# Fitting a nanobody to a DUF5615 family PIN-like protein

A helical tryptophan, in company with several leucines and acidic residues, marks this site on a DUF5615 family PIN-like protein from the Terrabacteria group.

Target: MLRLLSDENFNGDIVRGLFLRQPDLDLVRVQDVGLRKVDDQAILDWAANNERILLTHDRATMPDFAYERLARGEQMAGLFVVNDRMPVRQVIDELLLLIDCSEQPEWKGVVLYLPL

Starting nanobody: QVQLQESGGGLVQAGGSLRLSCAASGTIENVLLMGWYRQAPGKERELVAGISSSGRLYYADSVKGRFTISRDNAKNTVYLQMNSLKPEDTAVYYCAVRYIVRGRGARLKDYWGQGTQVTVSS

The two are predicted to dock like this:
Amino acid sequence: MLRLLSDENFNGDIVRGLFLRQPDLDLVRVQDVGLRKVDDQAILDWAANNERILLTHDRATMPDFAYERLARGEQMAGLFVVNDRMPVRQVIDELLLLIDCSEQPEWKGVVLYLPL
Amino acid sequence: QVQLQESGGGLVQAGGSLRLSCAASGTIENVLLMGWYRQAPGKERELVAGISSSGRLYYADSVKGRFTISRDNAKNTVYLQMNSLKPEDTAVYYCAVRYIVRGRGARLKDYWGQGTQVTVSS
């Protein structure tokens, strides 16, 4: 089971669909943990301190911040950059496959682009 | 390069069983999981079952309790045991291997087999 954090702009339909299919999913939203409107580096720092993989649609800037963090020798549980142009059902299926078929440590320090 | 060869498909009566095999040839690095998809005529391809490199399992709700995925690492082969088959299980079954490609960012890629037909008659 993966421990996930979705950023403020992550598609809520994906989050809702994930919970409908897996009610015991360990996912929290940035807005639900008091991080609304915080900059991206603060989000990454919080995610690392709480050992959560960050879900984002931001492929323009969030990966650069993640790589800068890693270059400084700072920890990161992982970053999943999810394509926002794919059908929601397809994204949910692909994420559920990762949740069920991968282990949290496999993603440490990894920036993963989804879907293929 | 990897080639996937499915076998074990065919015609079976409802309530029967089939065992699908998927043999992978070549060297696959950074395998995340191997799995089975199926596609019935006029329907979307759907994930049926998956097995990770660490042995974690995934099953679609429609097959839970009837299908069992397993792996023989020595033969680089994945199996799908399909029991209590129903006419709605009729489809082309595709083997897939999902692997991680590293570079500037990681990506997931799939190798696909050519598919094997499963037909369940009433």

All structures and binding outcomes here are computed, not measured. Numbering is sequential along each chain, not by an antibody scheme. Mutations are always in the binder, and each mutant is built on, and compared with, the best design so far.

## 1. L108Y/D110R

In CDR3, L108 lies against target L98, L112, L114 and L116, while D110 has no lasting contact. Is this mutant a poorer binder?

Prediction: Yes, poorer. The tyrosine keeps only target L112 and L116, the arginine grazes L116, and binder R98 loses its salt bridge to target E94. Leucine may fit this greasy patch better.

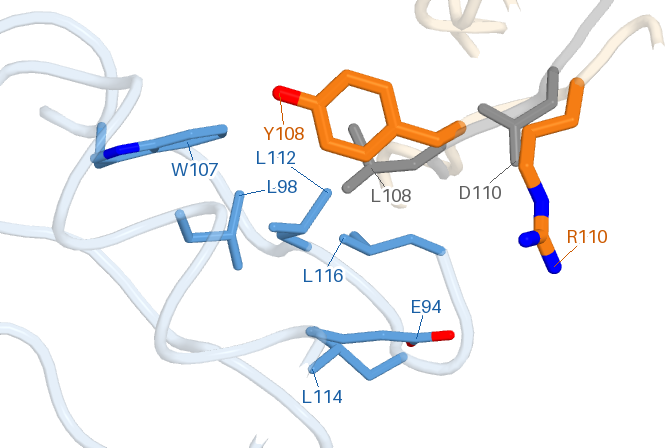
L108Y/D110R near target L98, L112, L114 and L116, with old side chains gray, new ones orange and target residues blue. These views use one predicted model apiece and draw its polar contacts as dashes; the text counts only contacts that most of the models share.

## 2. A106G/D110E

A106 touches target L112 and makes backbone hydrogen bonds with V111 and Y113; D110 is unengaged. Is binding worse or better?

Prediction: Much worse. No reliable pose emerges. Glycine may loosen the backbone pairing, though its effect cannot be separated from the glutamate's.

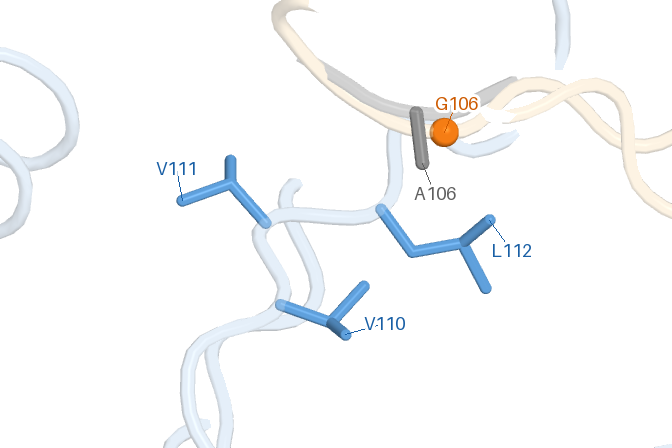
A106G beside target V110, V111 and L112.

## 3. Y58F/L108R

Y58 in CDR2 rests on target L97 and D100, and L108 on the leucine patch. Is this mutant better, worse or the same?

Prediction: Far worse. The complex cannot be placed with confidence. A charge among leucines is probably costly, but the missing hydroxyl could also matter.

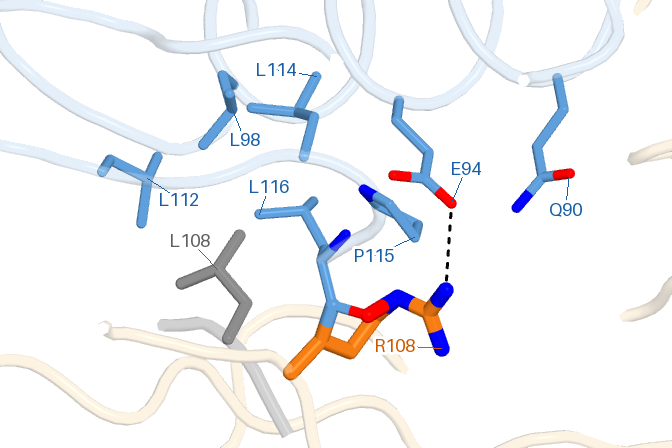
L108R with target L98, L112, L114 and L116.

## 4. R104I

R104 in CDR3 forms a salt bridge with target D64. Does isoleucine make a poorer binder?

Prediction: Yes. It only brushes target Y67, apparently too little in this setting to replace the charge pair.

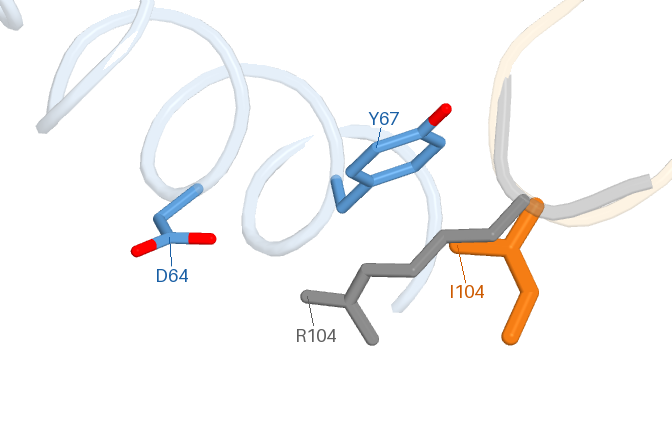
R104I near target D64 and Y67.

## 5. L33D

L33 in CDR1 contacts target L97 and C101. Is binding worse or better with aspartate?

Prediction: Much worse. No dependable pose is found, probably because burying a carboxylate against nonpolar side chains costs it water without offering a partner.

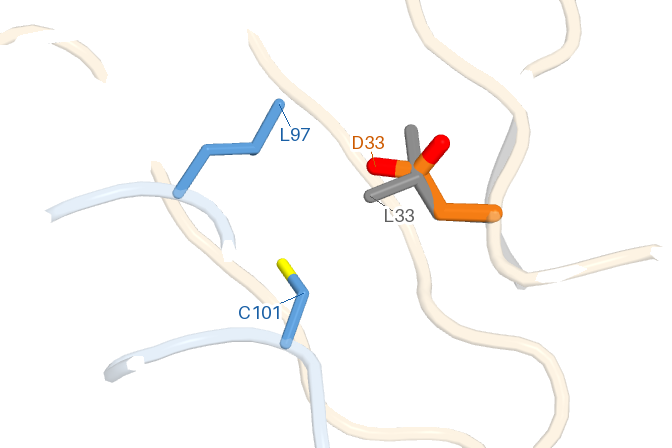
L33D, laid onto the earlier design's pose, with target L97 and C101.

## 6. R98F

R98 in CDR3 pairs with target E94 and touches L97. Is the mutant better, worse or the same?

Prediction: Far better, and R98F is carried forward. The ring meets target L116. Binder L32 gains target E106 and W107, and binder L47 gains D93, while G105 and A106 lose some CDR3 contacts. A more nonpolar, resettled interface seems to outweigh the lost salt bridge.

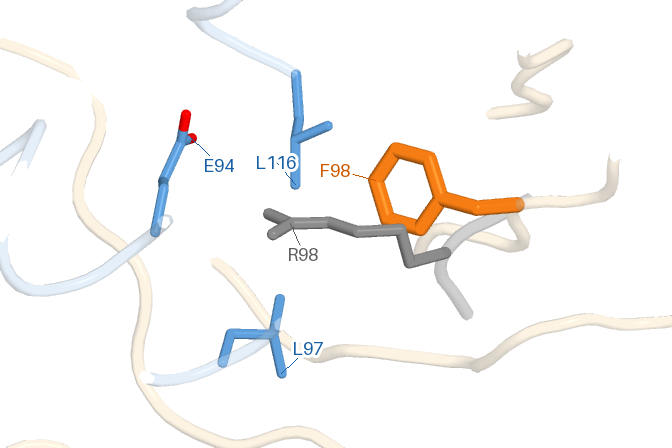
R98F with target E94, L97 and L116.

## 7. L32H/R102E

L32 in CDR1 now leans on target E106 and W107, and R102 in CDR3 hydrogen-bonds to the backbone of target E106 and K108. Is this mutant a poorer binder?

Prediction: Yes. Histidine hydrogen-bonds to target E106 but leaves W107. Glutamate, unable to donate hydrogen bonds as arginine does, disengages. Either mutation could be responsible.

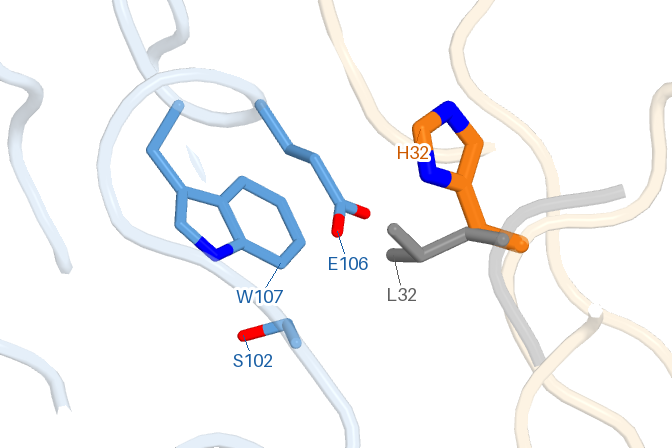
L32H with target S102, E106 and W107.

## 8. L32T

Only L32, the partner of target E106 and W107, changes. Is binding worse or better?

Prediction: Much worse. Threonine hardly reaches target E106 and misses W107, and binder I100 also loses E106. It is probably too short and polar to fill the space.

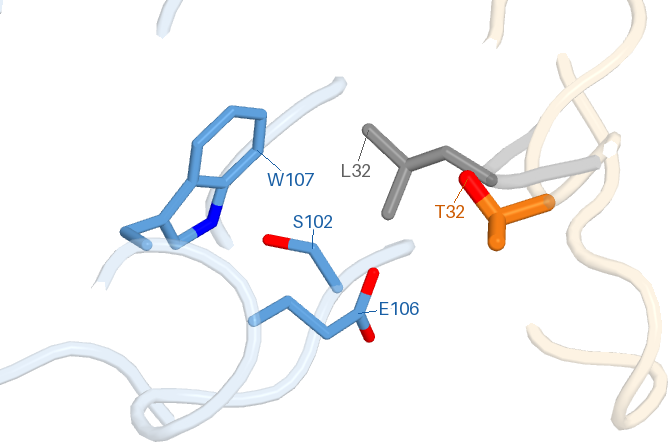
L32T with target S102, E106 and W107.

## 9. A106I

A106 now touches target V110 and pairs its backbone with V111. Is the mutant better, worse or the same?

Prediction: Worse. Isoleucine adds contact with target G109 but loses the backbone bond, suggesting that its bulk displaces the loop.

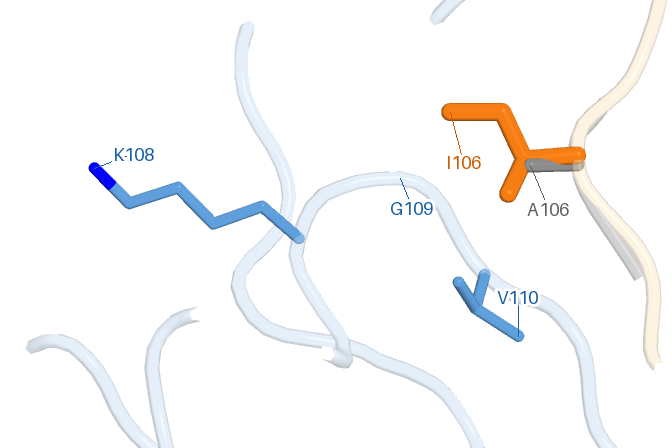
A106I near target K108, G109 and V110.

## 10. A106L

The same alanine, beside target V110 and V111, becomes leucine. Is this a poorer binder?

Prediction: Yes. Leucine bonds through its backbone to target G109 and V111, and binder R104 engages target D64 and Y67. However, binder I100 and R102 let go of target E106, and R102 of K108. Again, bulk seems to shift CDR3.

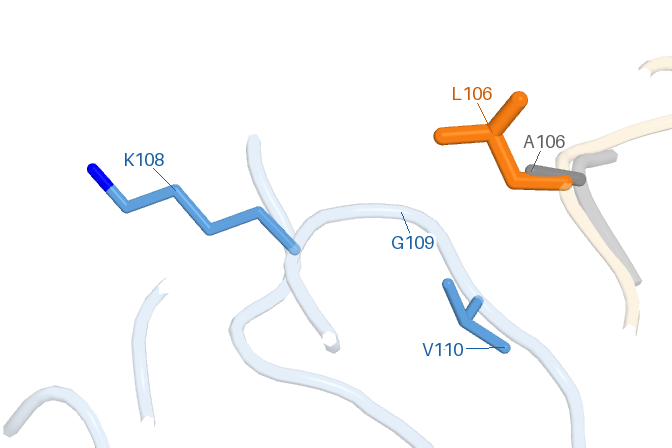
A106L near target K108, G109 and V110.

## 11. L32K/R56Y

L32 contacts target E106 and W107. R56 in CDR2 forms a salt bridge with target E103 and hydrogen-bonds to the backbone of D100 and S102. Is binding worse or better?

Prediction: Much worse. Lysine only skims target E106. Tyrosine lies against target C101 and E103 without arginine's polar bonds, and binder L33 loses target L97. Both mutations may contribute.

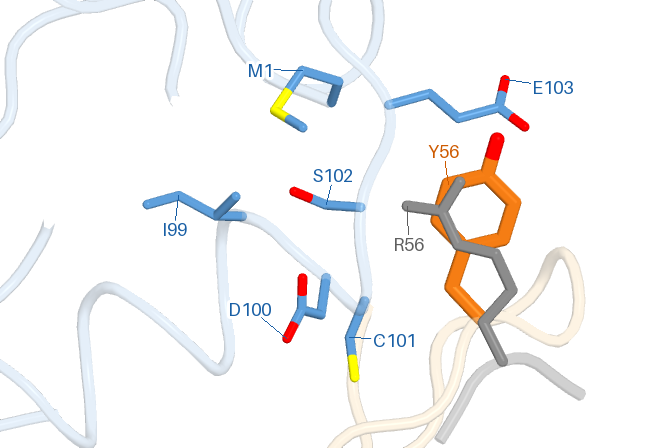
R56Y with target D100, C101, S102 and E103.

## 12. L32Y

A ring replaces the leucine facing target E106 and W107. Is the mutant better, worse or the same?

Prediction: Far worse. Tyrosine keeps both partners, reaches target L98 and hydrogen-bonds to S102. Yet binder I100 loses target E106, and binder D61 loses R21. The larger side chain may push the nanobody out of position.

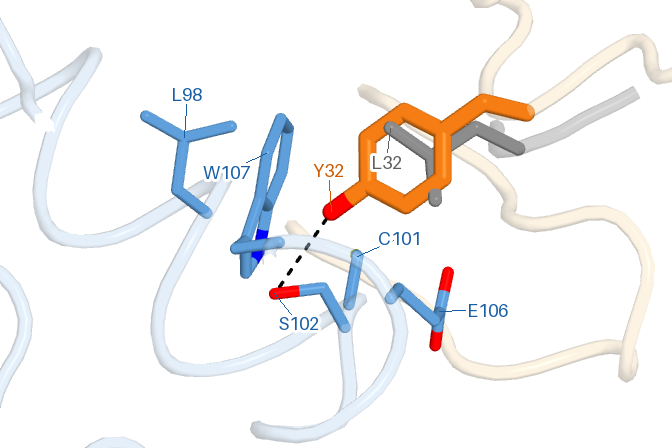
L32Y with target L98, S102, E106 and W107.

## 13. R104I/G105P

R104 now has no persistent partner, and G105 just grazes target Y67. Is this mutant a poorer binder?

Prediction: No, a better one, and both mutations stay. Isoleucine settles against target Y67 and L70, and proline against V111, perhaps stiffening the loop. Unlike in mutant 4, R104I has no salt bridge to sacrifice. The credit cannot be divided between the two.

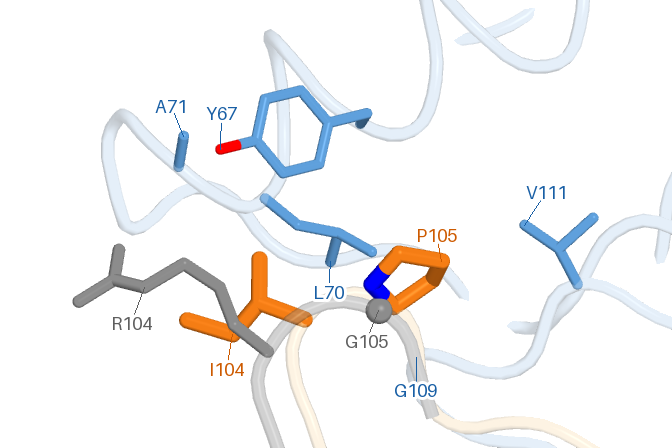
R104I/G105P with target Y67, L70 and V111.

## 14. M34D/K109D

Neither M34 in CDR1 nor K109 in CDR3 holds a contact with the target. Is binding worse or better?

Prediction: Better, and both are kept. The aspartates make no lasting contact either. Binder Y58 loses a hydrogen bond to target R21, and binder I100 loses target W107 and V110. The contacts do not explain the gain.

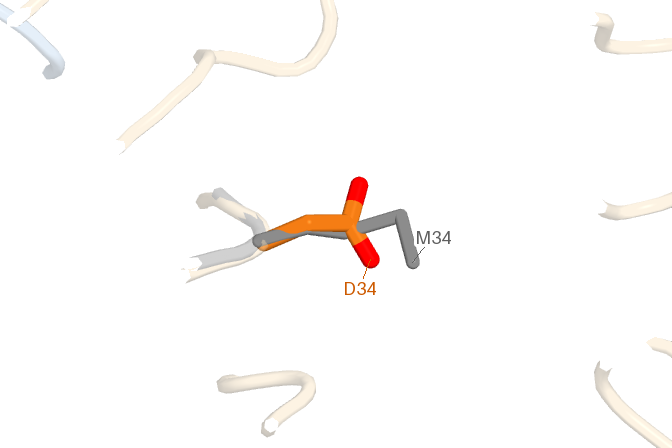
M34D, with no target residue close enough to draw.

## 15. L57M

L57 in CDR2 lightly touches target D100 and C101. Is the mutant better, worse or the same?

Prediction: About the same, so leucine stays. Methionine is equally peripheral, which may explain the tie, although binder R56 and Y58 gain hydrogen bonds to target S102 and R21, respectively.

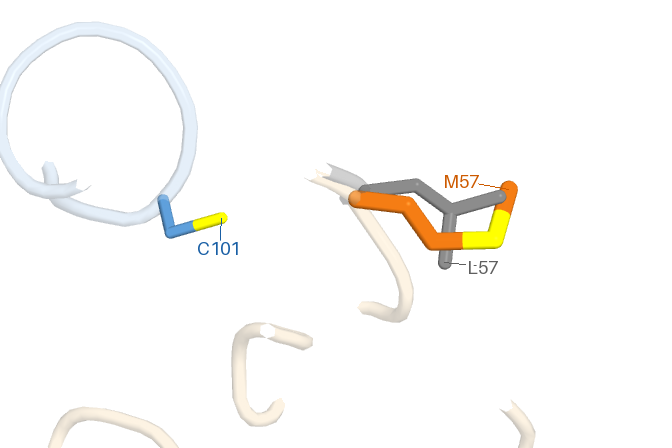
L57M beside target C101.

## 16. S52R/P105E

S52 in CDR2 sits against target C101, and P105 against Y67 and V111. Is this mutant a poorer binder?

Prediction: Yes, far poorer. No trustworthy pose results. Both mutations put larger, charged side chains against uncharged surfaces, and either might disrupt the fit.

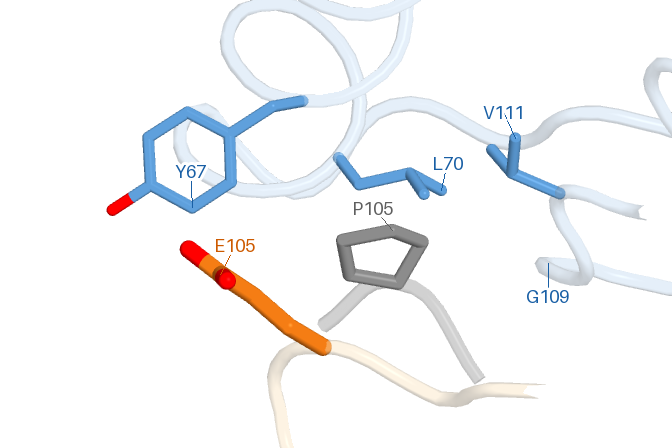
P105E, laid onto the earlier design's pose, with target Y67, L70 and V111.

## What this target wants

The best design overall is mutant 14, carrying M34D/R98F/R104I/G105P/K109D. It is predicted to bind far better than the start, with a confidently modelled interface.

Final nanobody: QVQLQESGGGLVQAGGSLRLSCAASGTIENVLLDGWYRQAPGKERELVAGISSSGRLYYADSVKGRFTISRDNAKNTVYLQMNSLKPEDTAVYYCAVFYIVRGIPARLDDYWGQGTQVTVSS

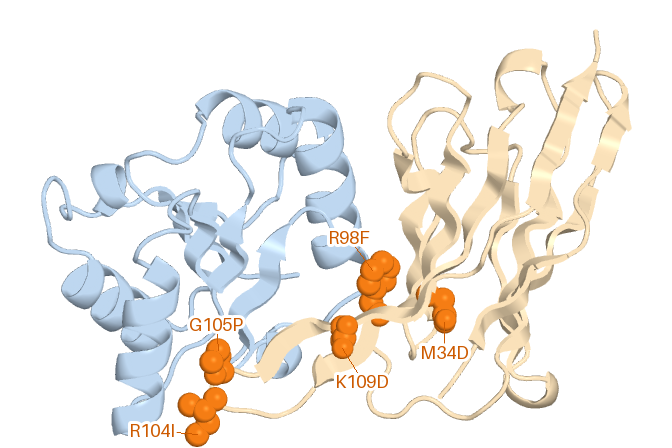
The final complex, target pale blue and binder pale orange, with side chains that differ from the start as orange spheres.

The predictions favor a nonpolar center with well-matched side-chain sizes: binder L32 against target W107, L33 against L97 and C101, and F98 against L116. At binder position 106, they favor a small alanine whose backbone pairs with target V111. Binder I104 and P105 work as a pair over target Y67, L70 and V111, while L108 meets target W107 and L112.

Polar contacts surround this center, mostly untested on their own: binder R56 with target E103, Y58 with D93, and framework Y37, E46 and D61 with target E94, R89 and R21, respectively.

The predictions argue against aspartate at binder position 33, threonine or tyrosine at 32, and extra bulk at 106. Charges at 52, 105 and 108 also look risky, though the evidence comes only from double mutants. More contacts alone do not ensure better predicted binding.